Mutations in a minibinder against Plakobranchidae profilin

The target is profilin from Plakobranchidae.

Target sequence: MSSWDTYVDNLEKGLGQCKYVAILGKSGDSPLSIWAESPDKSSLNPSHAELLSVAASVMKEDNSLMGTGLQLGGVKFACIRSEPGVLICQGKYENKDYSLVFASTGNCLLIGFNPQAEVKTTKVREAVEVMKNYLKEAGY

Starting binder: MSESEEAERRREERRKLGLEFLSIAMQLIAENEIPEEEARRLRAEILRKAAEMINNPDEDEIRRLIAKIRRMLAEARRRRRARRQ

Predicted complex (target, then binder):
Amino acid sequence: MSSWDTYVDNLEKGLGQCKYVAILGKSGDSPLSIWAESPDKSSLNPSHAELLSVAASVMKEDNSLMGTGLQLGGVKFACIRSEPGVLICQGKYENKDYSLVFASTGNCLLIGFNPQAEVKTTKVREAVEVMKNYLKEAGY
Amino acid sequence: MSESEEAERRREERRKLGLEFLSIAMQLIAENEIPEEEARRLRAEILRKAAEMINNPDEDEIRRLIAKIRRMLAEARRRRRARRQ
């Protein structure tokens, strides 16, 4: 298991607040790439092209997504809160219990998702942000 | 194995230990009935300690701390189960 797969596993099983996780990042002048992704994609199954496109939009932090929302893995999300380095999203329509959180260190983006109604969006956000801050302290 | 490969392997192991500590300590906070203001301060302290483990060369000290927190978590879970029954 790579170092990045260990982070995904921790968000899924250790902290236990996410059912789908992705980590994207860049090193120096390299293009954004997918560093790790949940092996079980039964809850959310974005294509890699979709992940890269969404991640690039989120990392711009220009607030356009607050107006348009976003789609990931065939699910439409409203973007309900934007803060420096953090974007909080909630599923639309029949998926209103779906939580989707993005947290960025500037060169690295963590994506955490949970479809379960009993797991509140604030808990998903807390877990993703804790991991983002740990990565930032580790030099990412 | 070259020195640089061994150094990277040891750093990766410390990162894994830091993550293990972070996860267990956060679960311990969740298992206890700690007021949110105090819980917030404890989570910040735990994050700082986990990050320090990346640079701590004494892996045995880190493993002993993790073992201690695991015992505390197990005890907290036993207490919670007893309260529910």
């Amino acid at each position: 298991m790579s170092s990045w797969d260990t982070y995904v596993d921790n968000l899924e099983k250790g902290l236990g607040q996410c059912k789908y996780v992705a980590i994207l990042g860049k090193s120096g002048d390299s293009p954004l790439s997918i560093w790790a992704e949940s092996p079980d994609k039964s809850s959310l199954n974005p294509s890699h092209a979709e992940l890269l496109s969404v991640a690039a939009s989120v990392m711009k932090e220009d607030n356009s997504l607050m107006g348009t929302g976003l789609q990931l893995g065939g699910v439409k999300f409203a973007c309900i809160r934007s803060e420096p380095g953090v974007l909080i999203c909630q599923g639309k329509y029949e998926n209103k219990d779906y939580s989707l959180v993005f947290a960025s260190t500037g060169n690295c983006l963590l994506i955490g998702f949970n479809p379960q109604a009993e797991v509140k969006t604030t808990k998903v956000r807390e877990a993703v942000e804790v991991m983002k801050n740990y990565l930032k302290e580790a030099g990412y | 194995m070259s020195e640089s490969e061994e150094a990277e392997r040891r750093r990766e192991e410390r990162r894994k230990l830091g993550l293990e500590f972070l996860s267990i300590a956060m679960q311990l906070i969740a298992e206890n009935e700690i007021p949110e203001e105090e819980a917030r301060r404890l989570r910040a302290e735990i994050l700082r300690k986990a990050a320090e483990m990346i640079n701590n060369p004494d892996e045995d000290e880190i493993r002993r701390l993790i073992a201690k927190i695991r015992r505390m978590l197990a005890e907290a879970r036993r207490r919670r189960r007893a309260r529910r029954q």

All structures and binding outcomes here come from computed models of the complex, not from measurement.

1. L19M+A50L is predicted to weaken binding greatly relative to the starting binder, which stays the incumbent. Leu19, on the binder's first helix, lies against target Thr6, Tyr7, Met131 and Tyr134, and Ala50, on its second helix, meets the same Tyr134. The mutant cannot be placed reliably on the target. Flexible methionine may fit this largely hydrophobic patch less well, or the larger leucine at 50 may crowd the tyrosine.

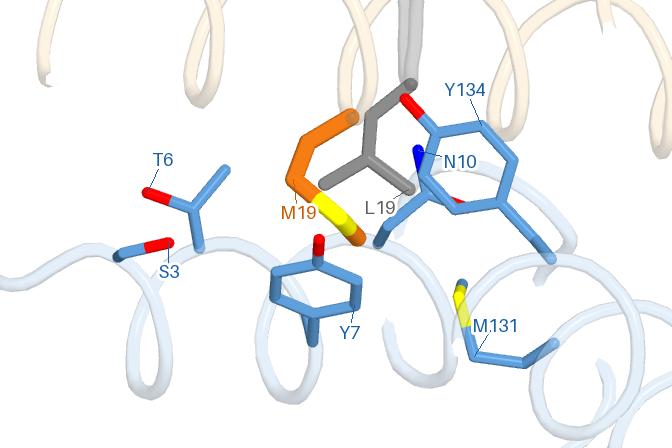
L19M overlaid on the incumbent's pose, with the old side chain gray, the new one orange, and target residues including Tyr7, Met131 and Tyr134 blue. The close-ups each come from a single predicted structure, whose polar contacts are dashed; a bond that most other predictions lack is treated as absent in the text.

2. When introduced into this binder, R15W+L19F+Q27I+A50Y severely impairs predicted binding, and no dependable pose emerges. Binder Arg15, Leu19 and Ala50 all contact target Tyr134, so aromatic rings at these positions may compete for space. Isoleucine also cannot make the side-chain hydrogen bond that binder Gln27 offers to the backbone of target Gly14.

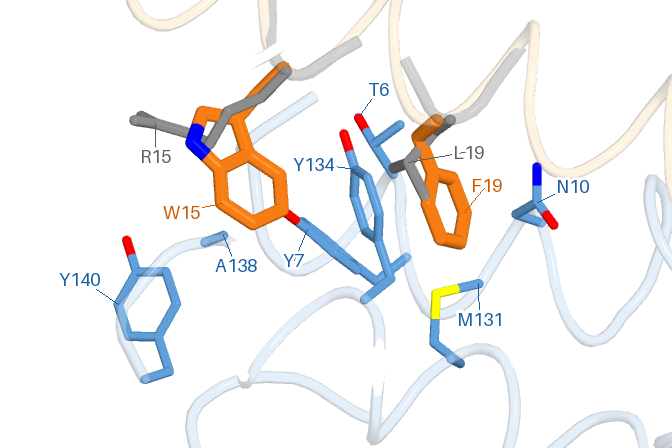
L19F and R15W overlaid on the incumbent's pose, near target Tyr7, Met131 and Tyr134.

3. S23H+L47H appears, in the model, to impair binding heavily. Binder Ser23 sits against target Gly14, a close approach suited to a small residue, while binder Leu47 covers target Asn133 and Tyr134. Histidine may be too bulky for the first site or too polar for the second, but there is no trustworthy pose to check.

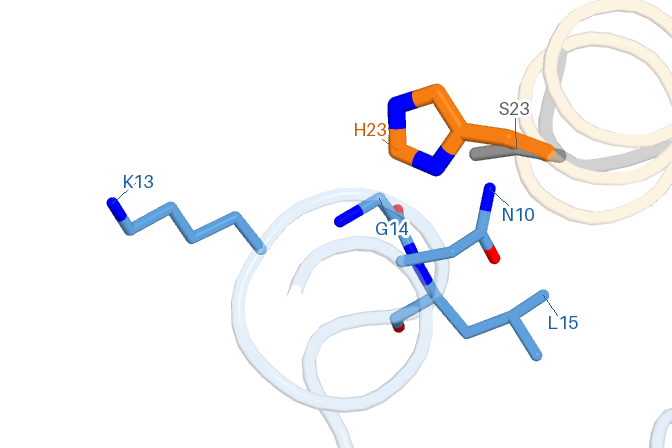
S23H overlaid on the incumbent's pose, near target Asn10, Gly14 and Leu15.

4. With R15Q+A50P, the binder is expected to be looser than the incumbent, and its placement is uncertain. Binder Arg15 bonds to target Tyr134 through its backbone, which glutamine could in principle also do. Proline within the second helix is the more natural suspect, since it interrupts helical hydrogen bonding, though neither mutation is tested alone.

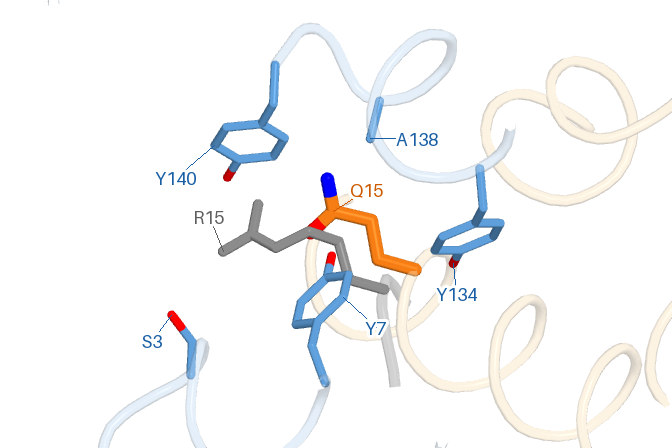
R15Q with target Tyr7, Tyr134 and Tyr140.

5. Predicted binding after E6R+E12L+N55E+P57A is much weaker. Of these binder residues, only Glu12 has a steady partner, target Ser3. Glu6 and Asn55 lie in helices and Pro57 in a loop, so altered charge or loop shape might matter. The mutant has no reliable pose, and the contacts do little to explain the loss.

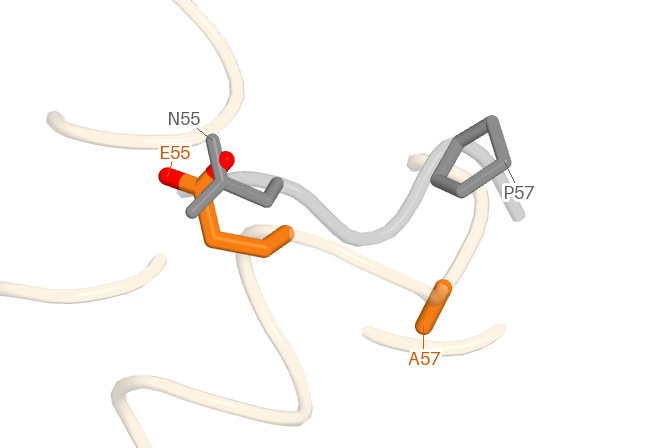
N55E and P57A overlaid on the incumbent's pose, with no target residue close enough to draw.

6. For E12M+A50G, the prediction is greatly weakened binding, with no well-defined complex. Methionine removes the binder's charge beside target Ser3. Glycine removes the methyl group that binder Ala50 rests against target Tyr134, and it also tends to destabilize helices. Either mutation could be responsible.

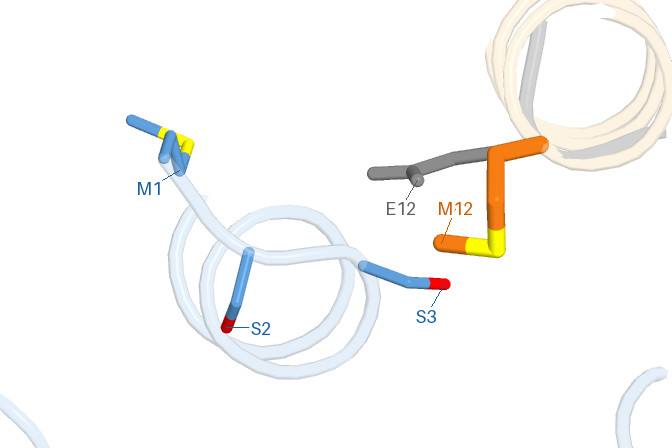
E12M overlaid on the incumbent's pose, beside target Met1, Ser2 and Ser3.

7. Introducing E12Q+R15Q+L19I+S23Y sharply impairs modelled binding and leaves the pose unresolved. All four lie along the contact face of the binder's first helix. Isoleucine branches closer to the backbone than leucine and may fit poorly between target Tyr7 and Met131, while tyrosine may find no room opposite target Gly14.

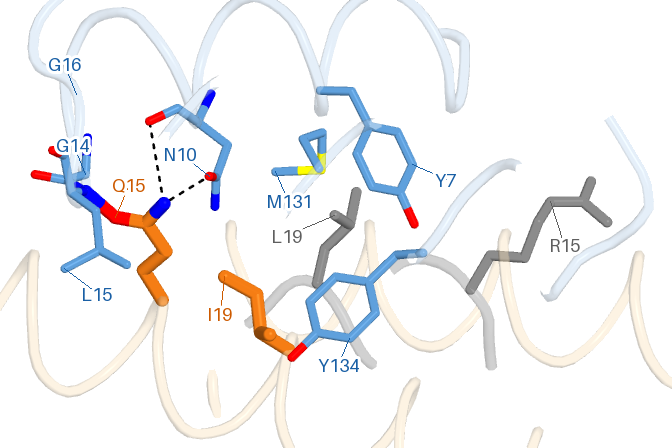
L19I and R15Q with target Tyr7, Asn10, Met131 and Tyr134.

8. G18F+L19F+S23Y+M26K appears to damage predicted binding severely, and no convincing pose is found. Binder Gly18 only grazes target Tyr134, while binder Met26 lies against target Leu15 and Val130. Three new rings could hold the first helix away from the target, and lysine brings a charge to a hydrophobic patch.

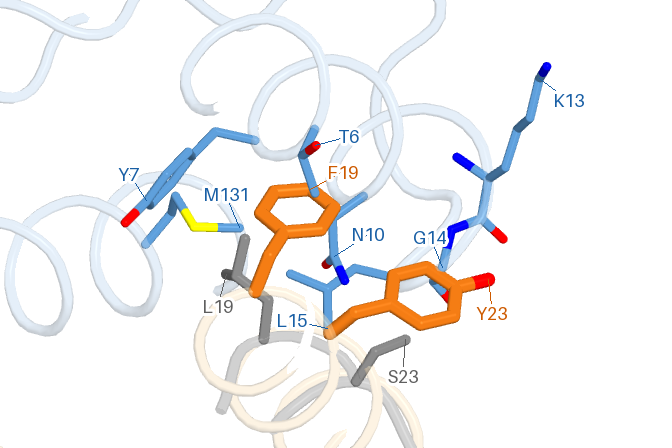
L19F and S23Y overlaid on the incumbent's pose, near target Tyr7, Asn10 and Gly14.

9. R15Q+M26Q+L47R+A51I is expected to bind far more loosely than the incumbent. Binder Met26 and Leu47, which cover target Leu15, Val130 and Tyr134 between them, give way to polar or charged residues, and position 51 grows beside target Glu137. Lost hydrophobic packing is a plausible cause, but the new contacts cannot be assigned.

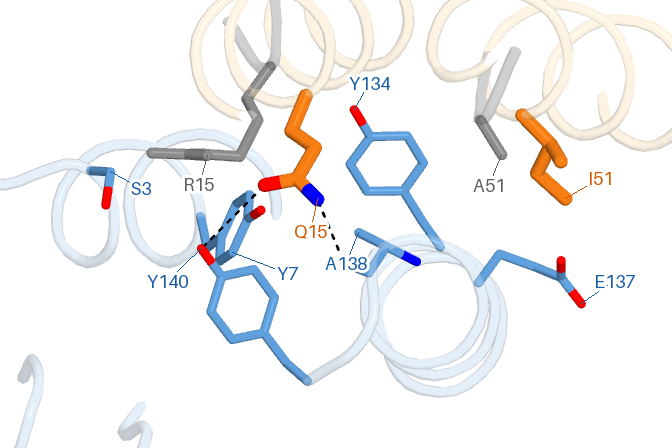
R15Q and A51I with target Tyr7, Tyr134 and Glu137.

10. Predicted binding after A30W+A51V is much stronger, and this design becomes the incumbent. Ala30, on the binder's first helix, has no steady contact, whereas Trp30 reaches target Leu15, Gln17, Lys123 and Ala127 and hydrogen-bonds to Glu126. Its indole offers a broad nonpolar face and an NH donor, a good match for this mixed surface. Binder Val51 keeps target Glu137 and adds Tyr134. Elsewhere, binder Gln27 gains a bond to the backbone of target Leu15, and binder Leu19 leaves target Thr6. The contacts suggest tryptophan contributes more, but the two mutations are not separated.

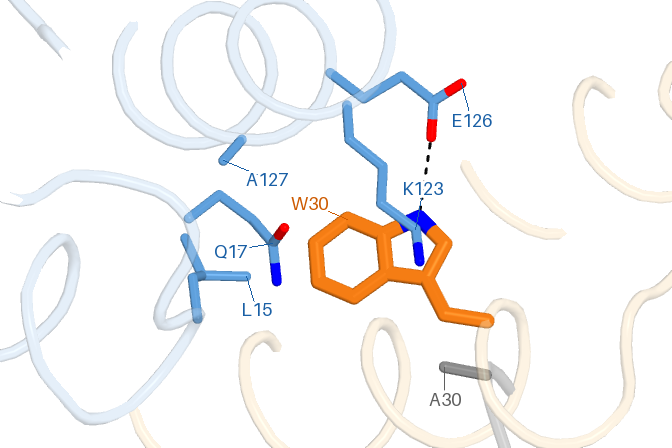
A30W with target Leu15, Gln17, Lys123, Glu126 and Ala127.

11. E12T+R15Y+W30K+R43K is computed to weaken binding greatly relative to the new incumbent, with no reliable pose. Lysine cannot reproduce the broad packing of binder Trp30, and at 43 it keeps the charge but may not preserve arginine's salt bridge to target Glu126. The mutations at binder positions 12 and 15 may also contribute.

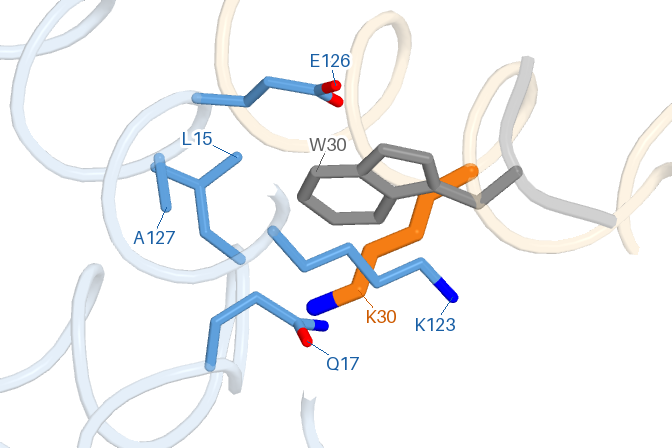
W30K overlaid on the incumbent's pose, near target Leu15, Lys123 and Glu126.

12. When introduced into the incumbent, L19W+L22M+M26L+I54R strongly impairs predicted binding and leaves the binder's position uncertain. These residues form a hydrophobic face against target Tyr7, Leu15, Val130, Met131, Tyr134 and Ala138. Tryptophan may overfill its site, arginine adds charge, and even the conservative swaps at 22 and 26 alter the shape of that face.

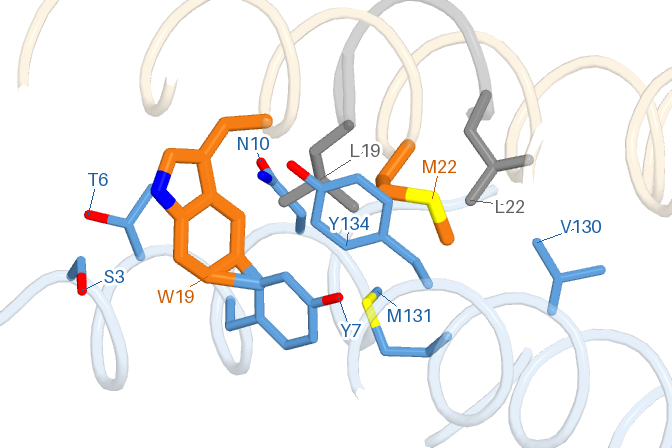
L19W and L22M with target Tyr7, Val130, Met131 and Tyr134.

13. R15I+L47V+D58T+E59Q appears to impair modelled binding. Binder Ile15 only brushes target Tyr7 and Tyr134, without the earlier backbone bond. Binder Val47 retains target Asn133 and Tyr134, and positions 58 and 59, in the loop and third helix, stay out of contact. Binder Gln27 loses its bond to target Gly14, and binder Ile54 loses target Ala138, suggesting a shift across the interface.

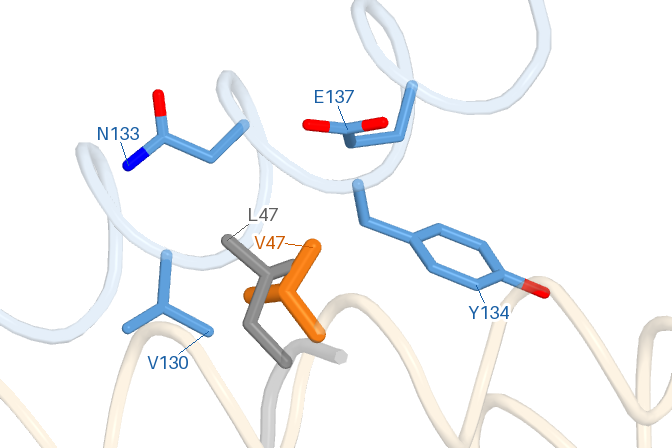
L47V with target Val130, Asn133, Tyr134 and Glu137.

14. With R43Q+I54S, the binder is predicted to be far looser than the incumbent. Position 43 gives up its salt bridge to target Glu126, and the glutamine only skims target Val130 and Asn133. Binder Ser54 hydrogen-bonds to target Tyr134, replacing isoleucine's packing against Tyr134 and Ala138. That polar contact seems insufficient to offset the combined losses along the second helix.

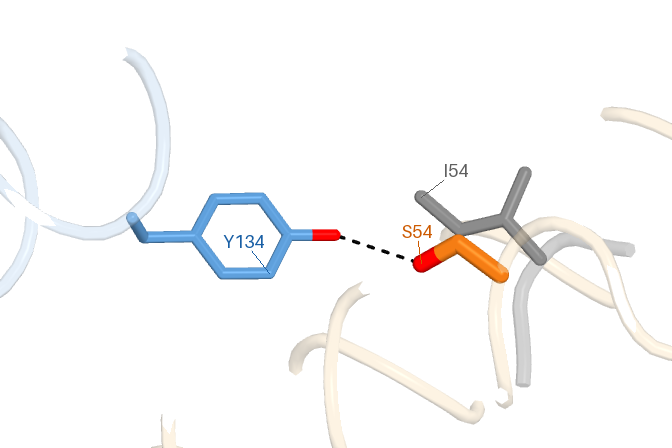
I54S beside target Tyr134, with the old binder overlaid on the new pose.

15. Computed binding after E12M+Q27N is much weaker. Binder Met12 now rests on target Ser3, and binder Asn27 still bonds to the backbone of target Gly14 and Leu15. However, target Tyr134 loses its bond to binder Arg15 and its contact with binder Val51. The shorter asparagine might pull the binder out of position, but these modest changes do not explain so large a drop.

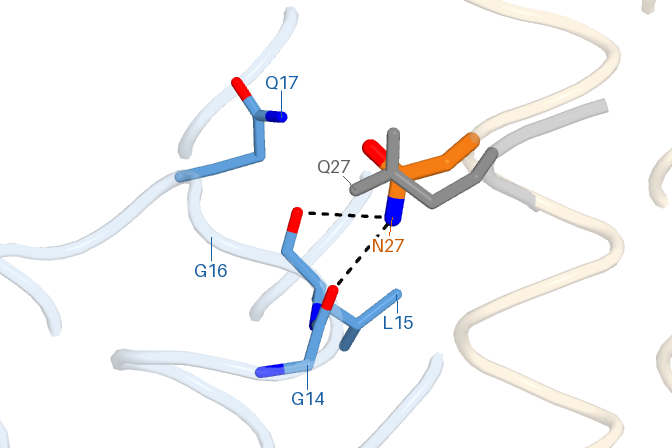
Q27N with target Gly14, Leu15, Gly16 and Gln17.

16. E33D+R43Q+L47V+N56D is predicted to improve binding, and all four mutations are carried forward. Binder Gln43 trades the salt bridge with target Glu126 for packing against Val130 and a hydrogen bond to Asn133. Binder Val47 adds target Glu137, binder Val51 adds target Ala138, and the two loop aspartates make no steady contact. Binder Glu36 no longer sits near the like-charged target Glu126, and the backbone bond from binder Arg15 to target Tyr134 gives way to one from binder Leu19 to target Asn10. Design 14 also relieves that repulsion and gains that bond, so neither suffices alone. R43Q and L47V each occur in a losing design; they may seat the second helix better together, or their companion mutations may make the difference.

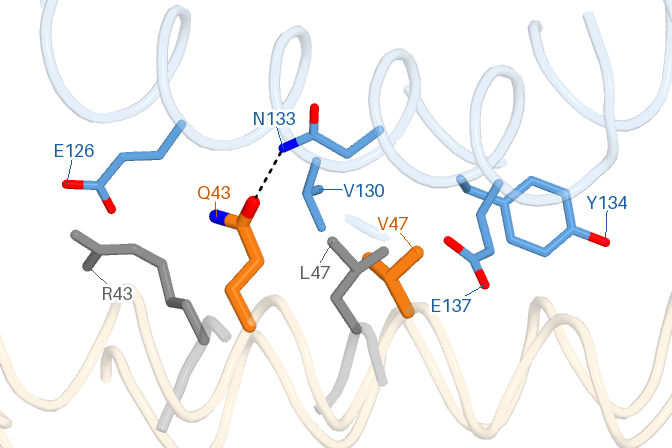
L47V and R43Q with target Glu126, Val130, Asn133, Tyr134 and Glu137.

17. Introducing L19Y+R48S+A50K+V51Y severely impairs predicted binding, and no credible pose remains. Binder Arg48 scarcely reaches target Glu137, but binder Leu19, Ala50 and Val51 all press against target Tyr134. Two tyrosines and a lysine probably bring too much bulk and polarity to this cluster.

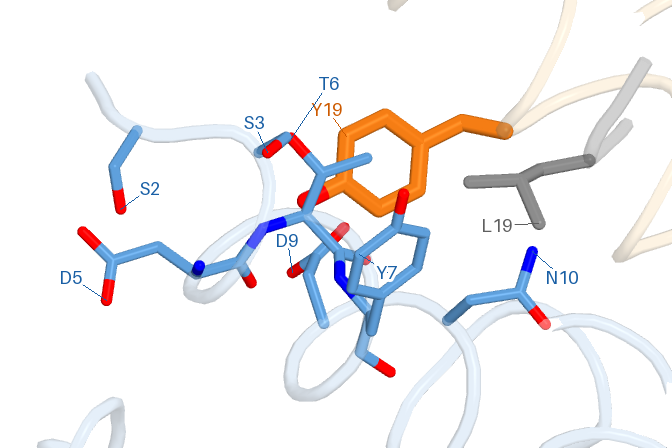
L19Y overlaid on the incumbent's pose, near target Thr6, Tyr7 and Asn10.

The best design overall is design 16, which carries A30W+E33D+R43Q+L47V+A51V+N56D. Its interface is modelled with confidence, and it is predicted to bind far better than the start.

Final binder: MSESEEAERRREERRKLGLEFLSIAMQLIWENDIPEEEARRLQAEIVRKAVEMINDPDEDEIRRLIAKIRRMLAEARRRRRARRQ

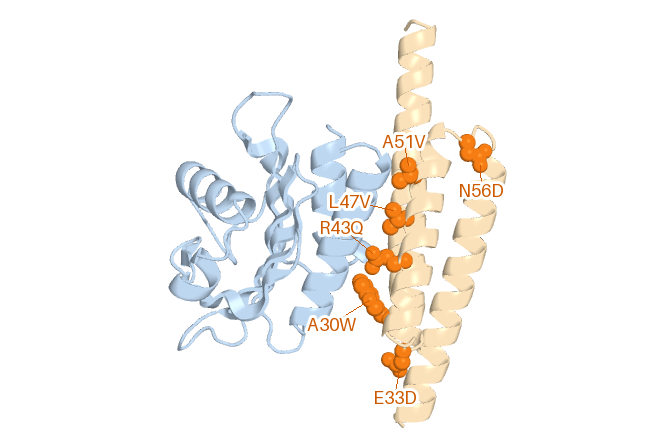
The final complex, with the target pale blue, the binder pale orange and side chains that differ from the start as orange spheres.

The predictions favor a binder that surrounds target Tyr134 with closely fitting aliphatic side chains: Leu19 and Leu22 from the first helix, and Val47, Ala50 and Val51 from the second. Further along the first helix, they favor a small residue at 23 opposite target Gly14, hydrophobic Met26 against target Leu15 and Val130, and Gln27 bonding to the target backbone. The largest predicted gain comes with Val51 and Trp30 together, the latter spanning target Leu15, Gln17 and Lys123 and bonding to Glu126. Position 43 suits a polar residue with a partner, in the best design glutamine paired with target Asn133.

The predictions disfavor designs with aromatic rings at binder positions 19 or 23, with charged or polar replacements for Met26, Trp30 or Ile54, or with altered Gln27. Every design that replaces Leu19 or Ala50 also fares worse. Because mutations always come in groups, these preferences are inferences, but together they favor keeping the fit around target Tyr134 compact and nonpolar and adding bulk where target surface lies unused, as at binder position 30.